The target is a portion of the collagen alpha-1(I) chain, with the sequence: MYWVDPNQGSSLDAIKVHCNMETGETCIYPSESSVPMKNWYRSKNIREKKPVWFSESMTGGFQFQYGTDGADNEDVNIQMTFMRLMSNQASQNVTYHCKNSVAYMDAATGNLKKALLLQGSNDVEIRAEGNSRFTYSVSEDGCTSHTGSWGKAVIDYKTSKTSRLPIIDIAPMDVGAADQEFGVEVGPVCFL

The starting binder is a nanobody with the sequence: EVQLVESGGGLVQPGGSLRLSCAASGFKFDLHAMSWVRQAPGKGLEWVATIRAVNGSTDYVDSVQGRFTISRDNAKKSLYLQMNSLRAEDTAVYYCARTYLSRPGSPIYIDKRGQGTLVTVSS

Backbone model:
Amino acid sequence: MYWVDPNQGSSLDAIKVHCNMETGETCIYPSESSVPMKNWYRSKNIREKKPVWFSESMTGGFQFQYGTDGADNEDVNIQMTFMRLMSNQASQNVTYHCKNSVAYMDAATGNLKKALLLQGSNDVEIRAEGNSRFTYSVSEDGCTSHTGSWGKAVIDYKTSKTSRLPIIDIAPMDVGAADQEFGVEVGPVCFL
Amino acid sequence: EVQLVESGGGLVQPGGSLRLSCAASGFKFDLHAMSWVRQAPGKGLEWVATIRAVNGSTDYVDSVQGRFTISRDNAKKSLYLQMNSLRAEDTAVYYCARTYLSRPGSPIYIDKRGQGTLVTVSS
Repeated sequence: MYWVDPNQGSSLDAIKVHCNMETGETCIYPSESSVPMKNWYRSKNIREKKPVWFSESMTGGFQFQYGTDGADNEDVNIQMTFMRLMSNQASQNVTYHCKNSVAYMDAATGNLKKALLLQGSNDVEIRAEGNSRFTYSVSEDGCTSHTGSWGKAVIDYKTSKTSRLPIIDIAPMDVGAADQEFGVEVGPVCFL
Repeated sequence: EVQLVESGGGLVQPGGSLRLSCAASGFKFDLHAMSWVRQAPGKGLEWVATIRAVNGSTDYVDSVQGRFTISRDNAKKSLYLQMNSLRAEDTAVYYCARTYLSRPGSPIYIDKRGQGTLVTVSS
């Protein structure tokens, strides 16, 4: 477990973006990093699987917004634009927490048809399979079956087209029953 | 304005117990992971414990595992640290901290902390 304090070594320095000193990446963090695990969505027709976007399906329309430290939206947009222009790549991870909800690999079928969708920036959809430029990878998948136990899946996306990040929405596919719960932890968008 | 106000520190003998509290305001407390960090005299900051917002799961530094319990009350916007079996090496200023997590195994980030509360463990 690592801890990073941007003011270590100086009490007066302010850092508008957050640097990962191990990688040289500069990161912008989400305004709220988590969506608690709940049964957020109940489907009228459980057999009709469709993407369930957080922005549309949650009370109040949860939207992935970025910027901490009381920064206004205009300042964050300027910083984001600058980082996109100055960087060769961008990356971000999202952790999906599940109960009875397949996130990526469906162990029962061996396919990816129930895998999450992500909404990137610039109207880009990021999927589990298809064109490699628009596919995410999974570094840990504990959401493969309906076991009644909690699990997690770590979703990673890296791109040389920095305008595709940050991720602004997520859509689970395998939700809607009374025993299906889910939540997310949203990682920072990092530029290199 | 984000505010984190710690309380409950004091002087205690080895083997004793203390319960630290942190009152949070100015942000959506239930949407953020929270941590306790501490700073012993002449030392840097040390991470102590984290409690996740997503599912309430907890993680601890090895030296306090089994002795300390982090908890939260989202209705009261409060974070707690129950410290049992205290040792002289637990002497530090303890800070309540708002925490951003990344993927497992990656560094955490703390963007806000309180003023701290002093815990002194001395015979």

Both chains are numbered sequentially, without an antibody scheme. In the starting model, CDR1 lies along target loop S31–P36, CDR2 reaches M37, H97 and E185, and CDR3 spreads over Y29 and the target's first residues, M1–W3. All structures and effects on binding described here are computed rather than measured.

The first variant combines L31R in CDR1 with S102L and P104G in CDR3, and scores far below the start, which remains the working design. Binder L31 originally rests against target E32 and P36, S102 grazes N93 and P188, and P104 meets V154. The variant cannot be placed reliably, so its contacts offer no explanation.

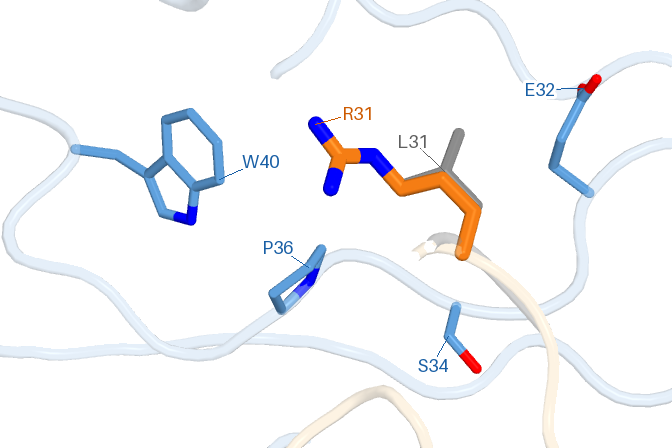
L31R overlaid on the starting pose near target E32, S34 and P36, with the old side chain gray, the new one orange and target residues blue. In every panel, a dashed line is a polar contact in that particular model; some don't hold up in repeat predictions, and the text doesn't count them.

With H32F in CDR1 and P104G and P107S in CDR3, predicted binding is greatly improved. Binder position 32 trades a hydrogen bond to the target S31 backbone for packing against E32 and S33. G104 gives up proline's contact with target V154 and forms backbone hydrogen bonds to T95 and K152, while S107 loosens the contact with Y2. Removing two prolines may let CDR3 settle more comfortably, although no mutation can be credited alone. All three enter the working design.

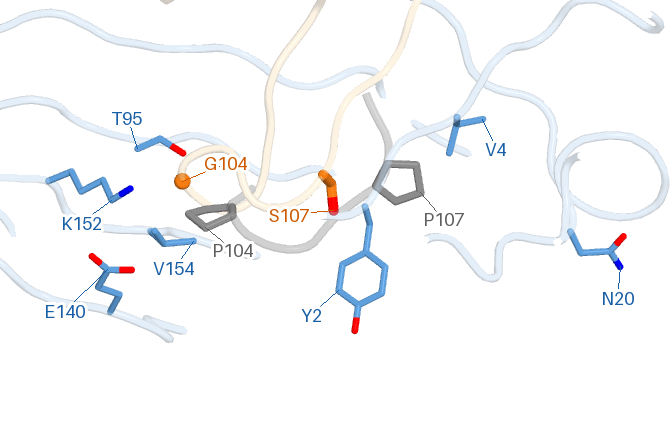
P104G and P107S with target Y2, T95, K152 and V154.

Adding L31N and A33T in CDR1 gives a predicted gain. Binder N31 keeps the backbone hydrogen bonds to target S33 and S34, loses leucine's contact with P36 and adds a hydrogen bond to E32. A small amide plausibly suits this polar loop. T33 loses alanine's backbone bond to target S33 and only brushes the loop. The pose also shifts, moving framework L45 from target W3 to V4, so the cause may not be local. Both mutations are carried forward.

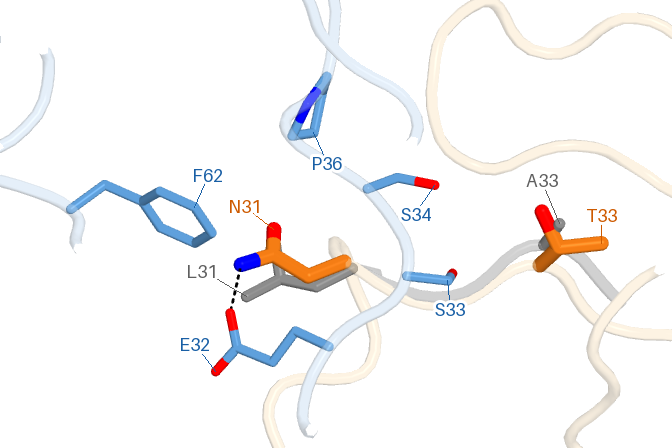
L31N and A33T beside target E32, S33, S34 and P36.

The pairing of T33S in CDR1 and R103F in CDR3 ranks far lower than the working design and has no dependable pose. Binder T33 makes little contact, whereas R103 forms a salt bridge with target E25, hydrogen-bonds to S91 and lies against C190. Phenylalanine can supply neither polar interaction, making it the likelier cause.

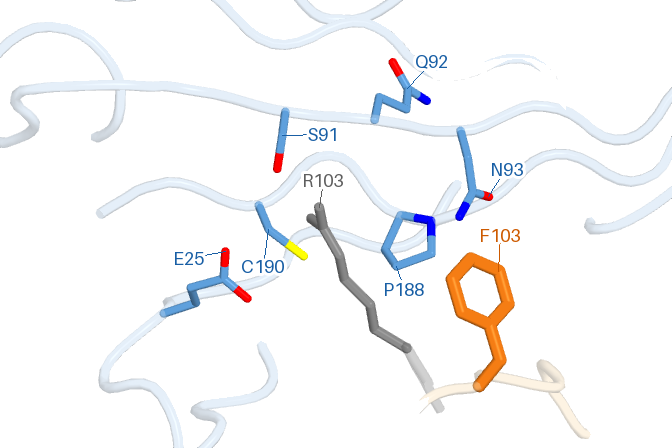
R103F overlaid on the working pose near target E25, S91 and C190.

Predicted binding is reduced by the CDR3 mutations S106R and Y109H. Binder S106 pairs its backbone with that of target W3, but R106 merely skims M1 and Y2. H109 retains tyrosine's contact with target Y29 and adds a hydrogen bond to it, while exchanging Q8 for P188. As the pose shifts, binder R52 and D59 lose contacts with target Y2, suggesting that a looser hold on this segment outweighs the new contacts.

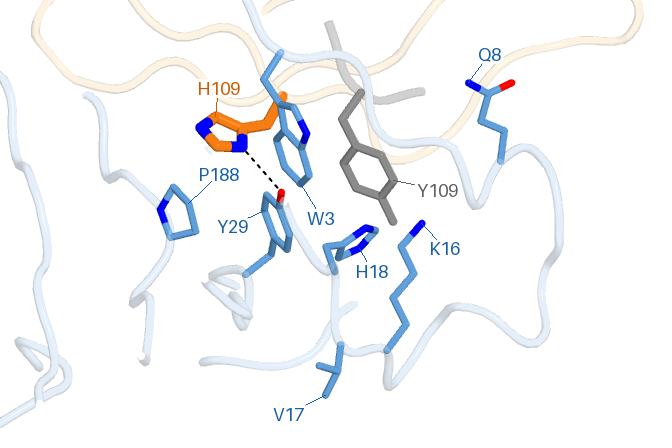
Y109H with target Q8, Y29 and P188.

D59N in CDR2 and S107Y in CDR3 together bring a large predicted loss. In the working design, D59 sits against target Y2 and S107 against W3. Tyrosine may be too bulky beside the paired backbones, or the aspartate's charge may matter, but the variant's placement is too uncertain to tell.

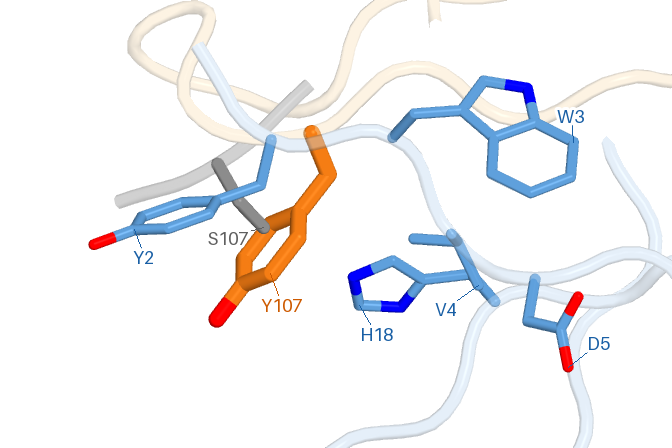
S107Y beside target Y2, W3, V4 and D5.

A variant carrying F32T in CDR1 and S107V in CDR3 scores far below the working design, with no credible binding geometry. Threonine would cover less of target S31 and E32 than the binder's phenylalanine does, and valine puts a branched side chain where serine meets target W3. Either could be responsible.

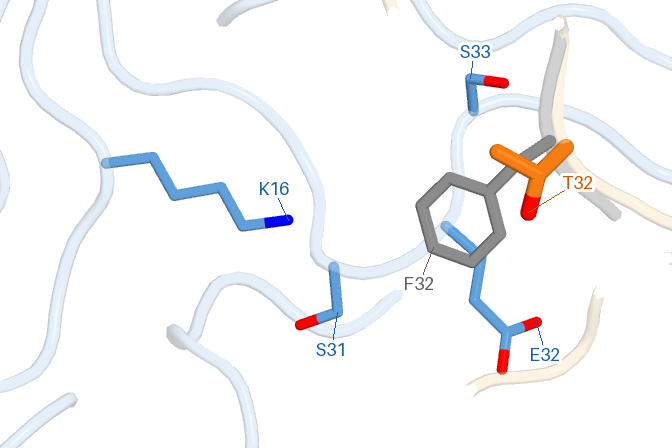
F32T superimposed on the working pose near target S31, E32 and S33.

When CDR3 receives Y100R and I110Q, predicted binding is sharply reduced. Binder Y100 lies among target K16, Y29, P30 and S33, hydrogen-bonding to K16 and the P30 backbone, while I110 contacts V4 and Q8. The new contacts cannot be assigned, but arginine would bring positive charge near target K16, and glutamine would offer V4 a less hydrophobic partner.

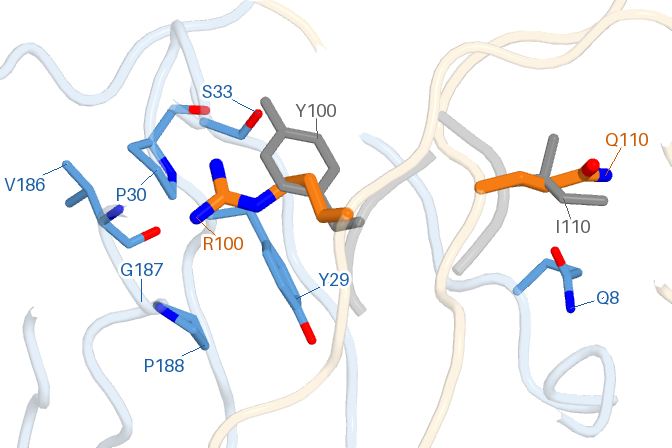
Y100R and I110Q overlaid on the working pose with target Q8, Y29, P30 and S33.

Combining D59A in CDR2 with Y109F in CDR3 produces a large predicted loss and leaves the pose unresolved. Alanine shortens the binder side chain that meets target Y2. Phenylalanine keeps the ring that lies against target Q8 and Y29, removing only a hydroxyl with no modelled hydrogen bond to the target. Suspicion therefore leans toward position 59, though neither of its replacements has been isolated.

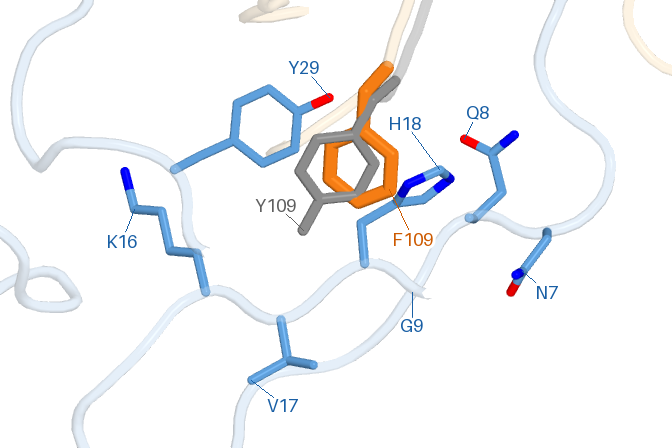
Y109F placed on the working pose near target Q8, H18 and Y29.

The CDR3 variant S106N, S107T and I108Q ranks far lower than the working design. Its backbone hydrogen bonds to target W3 and D5 persist, and T107 still rests on W3. Binder Q108 keeps isoleucine's contact with target Y2 but loses V4. Poorer hydrophobic packing may contribute, yet so modest a change in contacts does not fully explain the size of the loss.

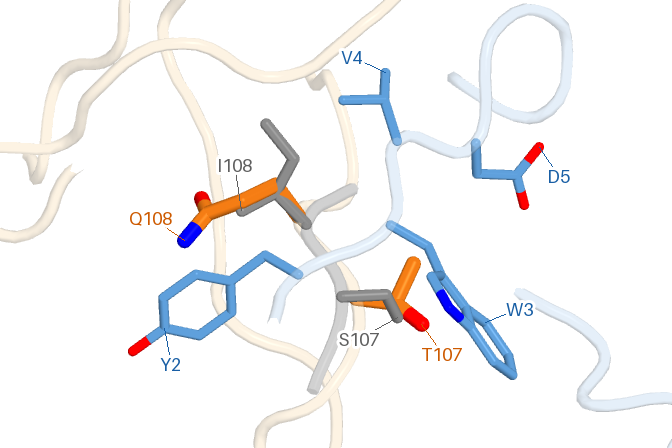
I108Q and S107T along target Y2, W3, V4 and D5.

With A53F in CDR2 and S102F and G105L in CDR3, predicted binding is greatly reduced. The original binder residues make only glancing contacts: A53 with target S34 and P36, S102 with Y29, and G105 with Y2. No trustworthy pose emerges. The larger side chains may lack room, or may disturb loop shapes that depend on small residues.

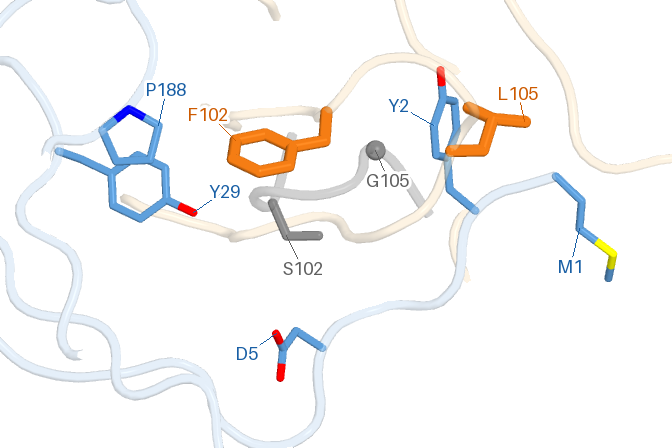
S102F and G105L overlaid on the working pose near target Y2, Y29 and P188.

A large predicted loss follows V54I and N55G in CDR2. Binder V54 pairs its backbone with target M37 and nestles against H97, G183 and E185, while N55 lightly touches M37 and H97. Isoleucine could overfill this site, or glycine could make the loop too flexible, but the variant has no reliable pose to distinguish these possibilities.

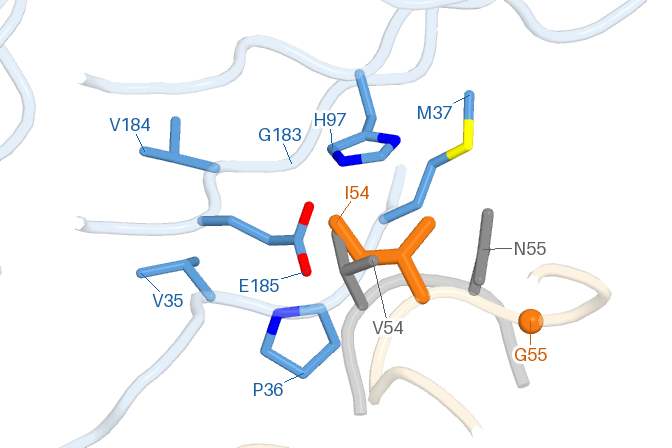
V54I and N55G with target M37, H97, G183 and E185.

The CDR1 pair N31E and F32Y scores far below the working design and cannot be positioned with confidence. Glutamate replaces the binder amide that hydrogen-bonds to target E32, and could repel that acidic residue. Tyrosine adds a hydroxyl to the ring lying against target S31 and E32, with unknown separate effect.

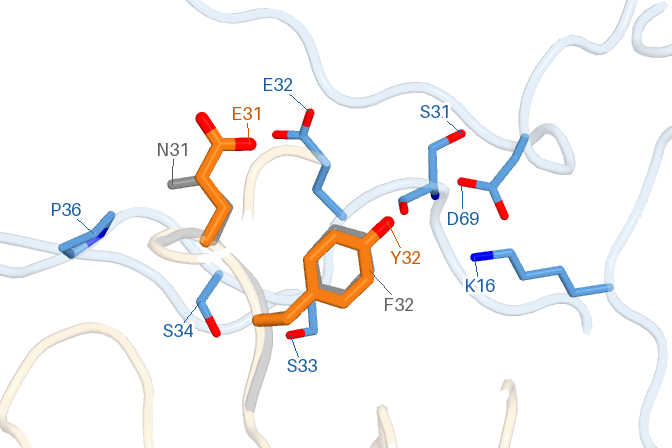
N31E and F32Y superimposed on the working pose beside target S31, E32, S33 and S34.

For N31K in CDR1 with G105Y in CDR3, predicted binding is much reduced and the pose is uncertain. Lysine might complement the charge of target E32, but its length may prevent it from reproducing asparagine's hydrogen bond. Tyrosine meanwhile replaces a flexible binder glycine near target Y2, which could equally account for the loss.

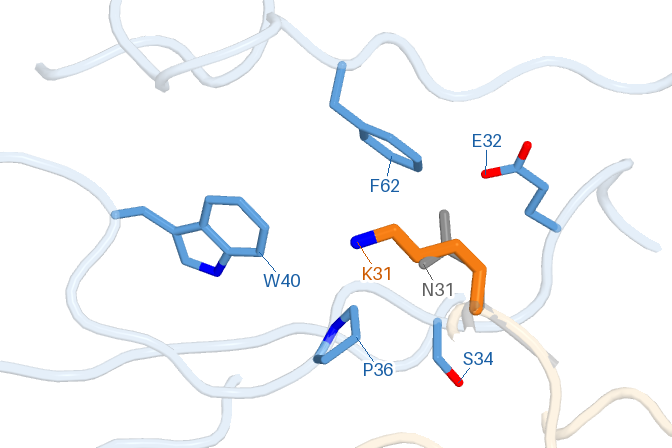
N31K placed on the working pose near target E32, S34 and P36.

Introducing K28Y, V54F and I108W, one in each CDR, gives a variant that ranks far lower, without a convincing pose. Binder K28 only grazes target E32, but V54 fits against H97, G183 and E185, and I108 against Y2 and V4. Large rings at the latter two positions could pry apart their backbone hydrogen bonds to the target.

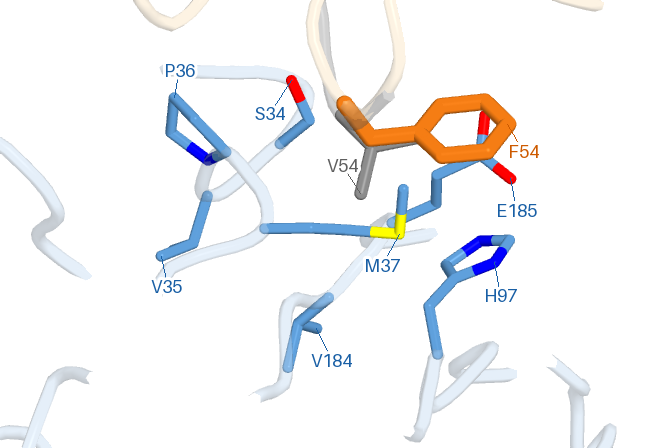
V54F among target M37, H97 and E185.

The best design overall carries L31N, H32F, A33T, P104G and P107S. It scores far above the start, with a moderately confident predicted interface, and its sequence is: EVQLVESGGGLVQPGGSLRLSCAASGFKFDNFTMSWVRQAPGKGLEWVATIRAVNGSTDYVDSVQGRFTISRDNAKKSLYLQMNSLRAEDTAVYYCARTYLSRGGSSIYIDKRGQGTLVTVSS

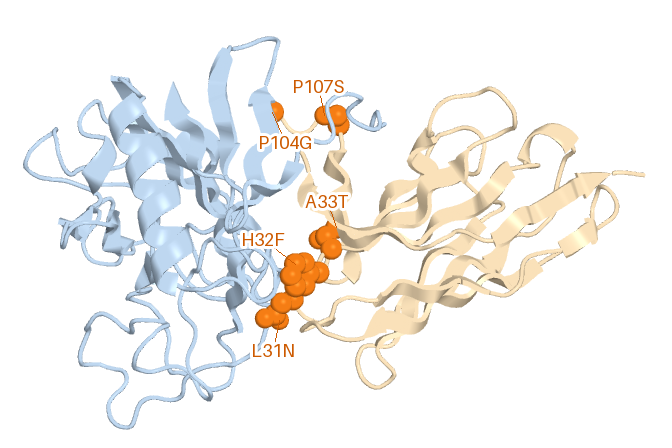
The final complex, with the target pale blue, the binder pale orange and side chains that differ from the start as orange spheres.

The predictions favor a binder that pairs its backbone with the target in three places: position 31 with target S33 and S34, position 54 with M37, and positions 106 and 108 with W3 and D5. Around these bonds, the preferred binder has a small amide at 31, phenylalanine at 32, compact hydrophobic residues at 54 and 108, and small residues in place of proline at 104 and 107. Binder Y100 and Y109 supply rings against target Y29, and I110 covers V4. Binder R52 and R103 meet the acidic target residues E185 and E25, respectively, while D59 rests against target Y2.

The predictions disfavor long charged side chains at binder position 31, extra bulk at 53–54 or 105–108, polar replacements for I108 and I110, and removal of D59, Y100 or R103. Because every variant combines mutations, these preferences for individual positions remain inferences.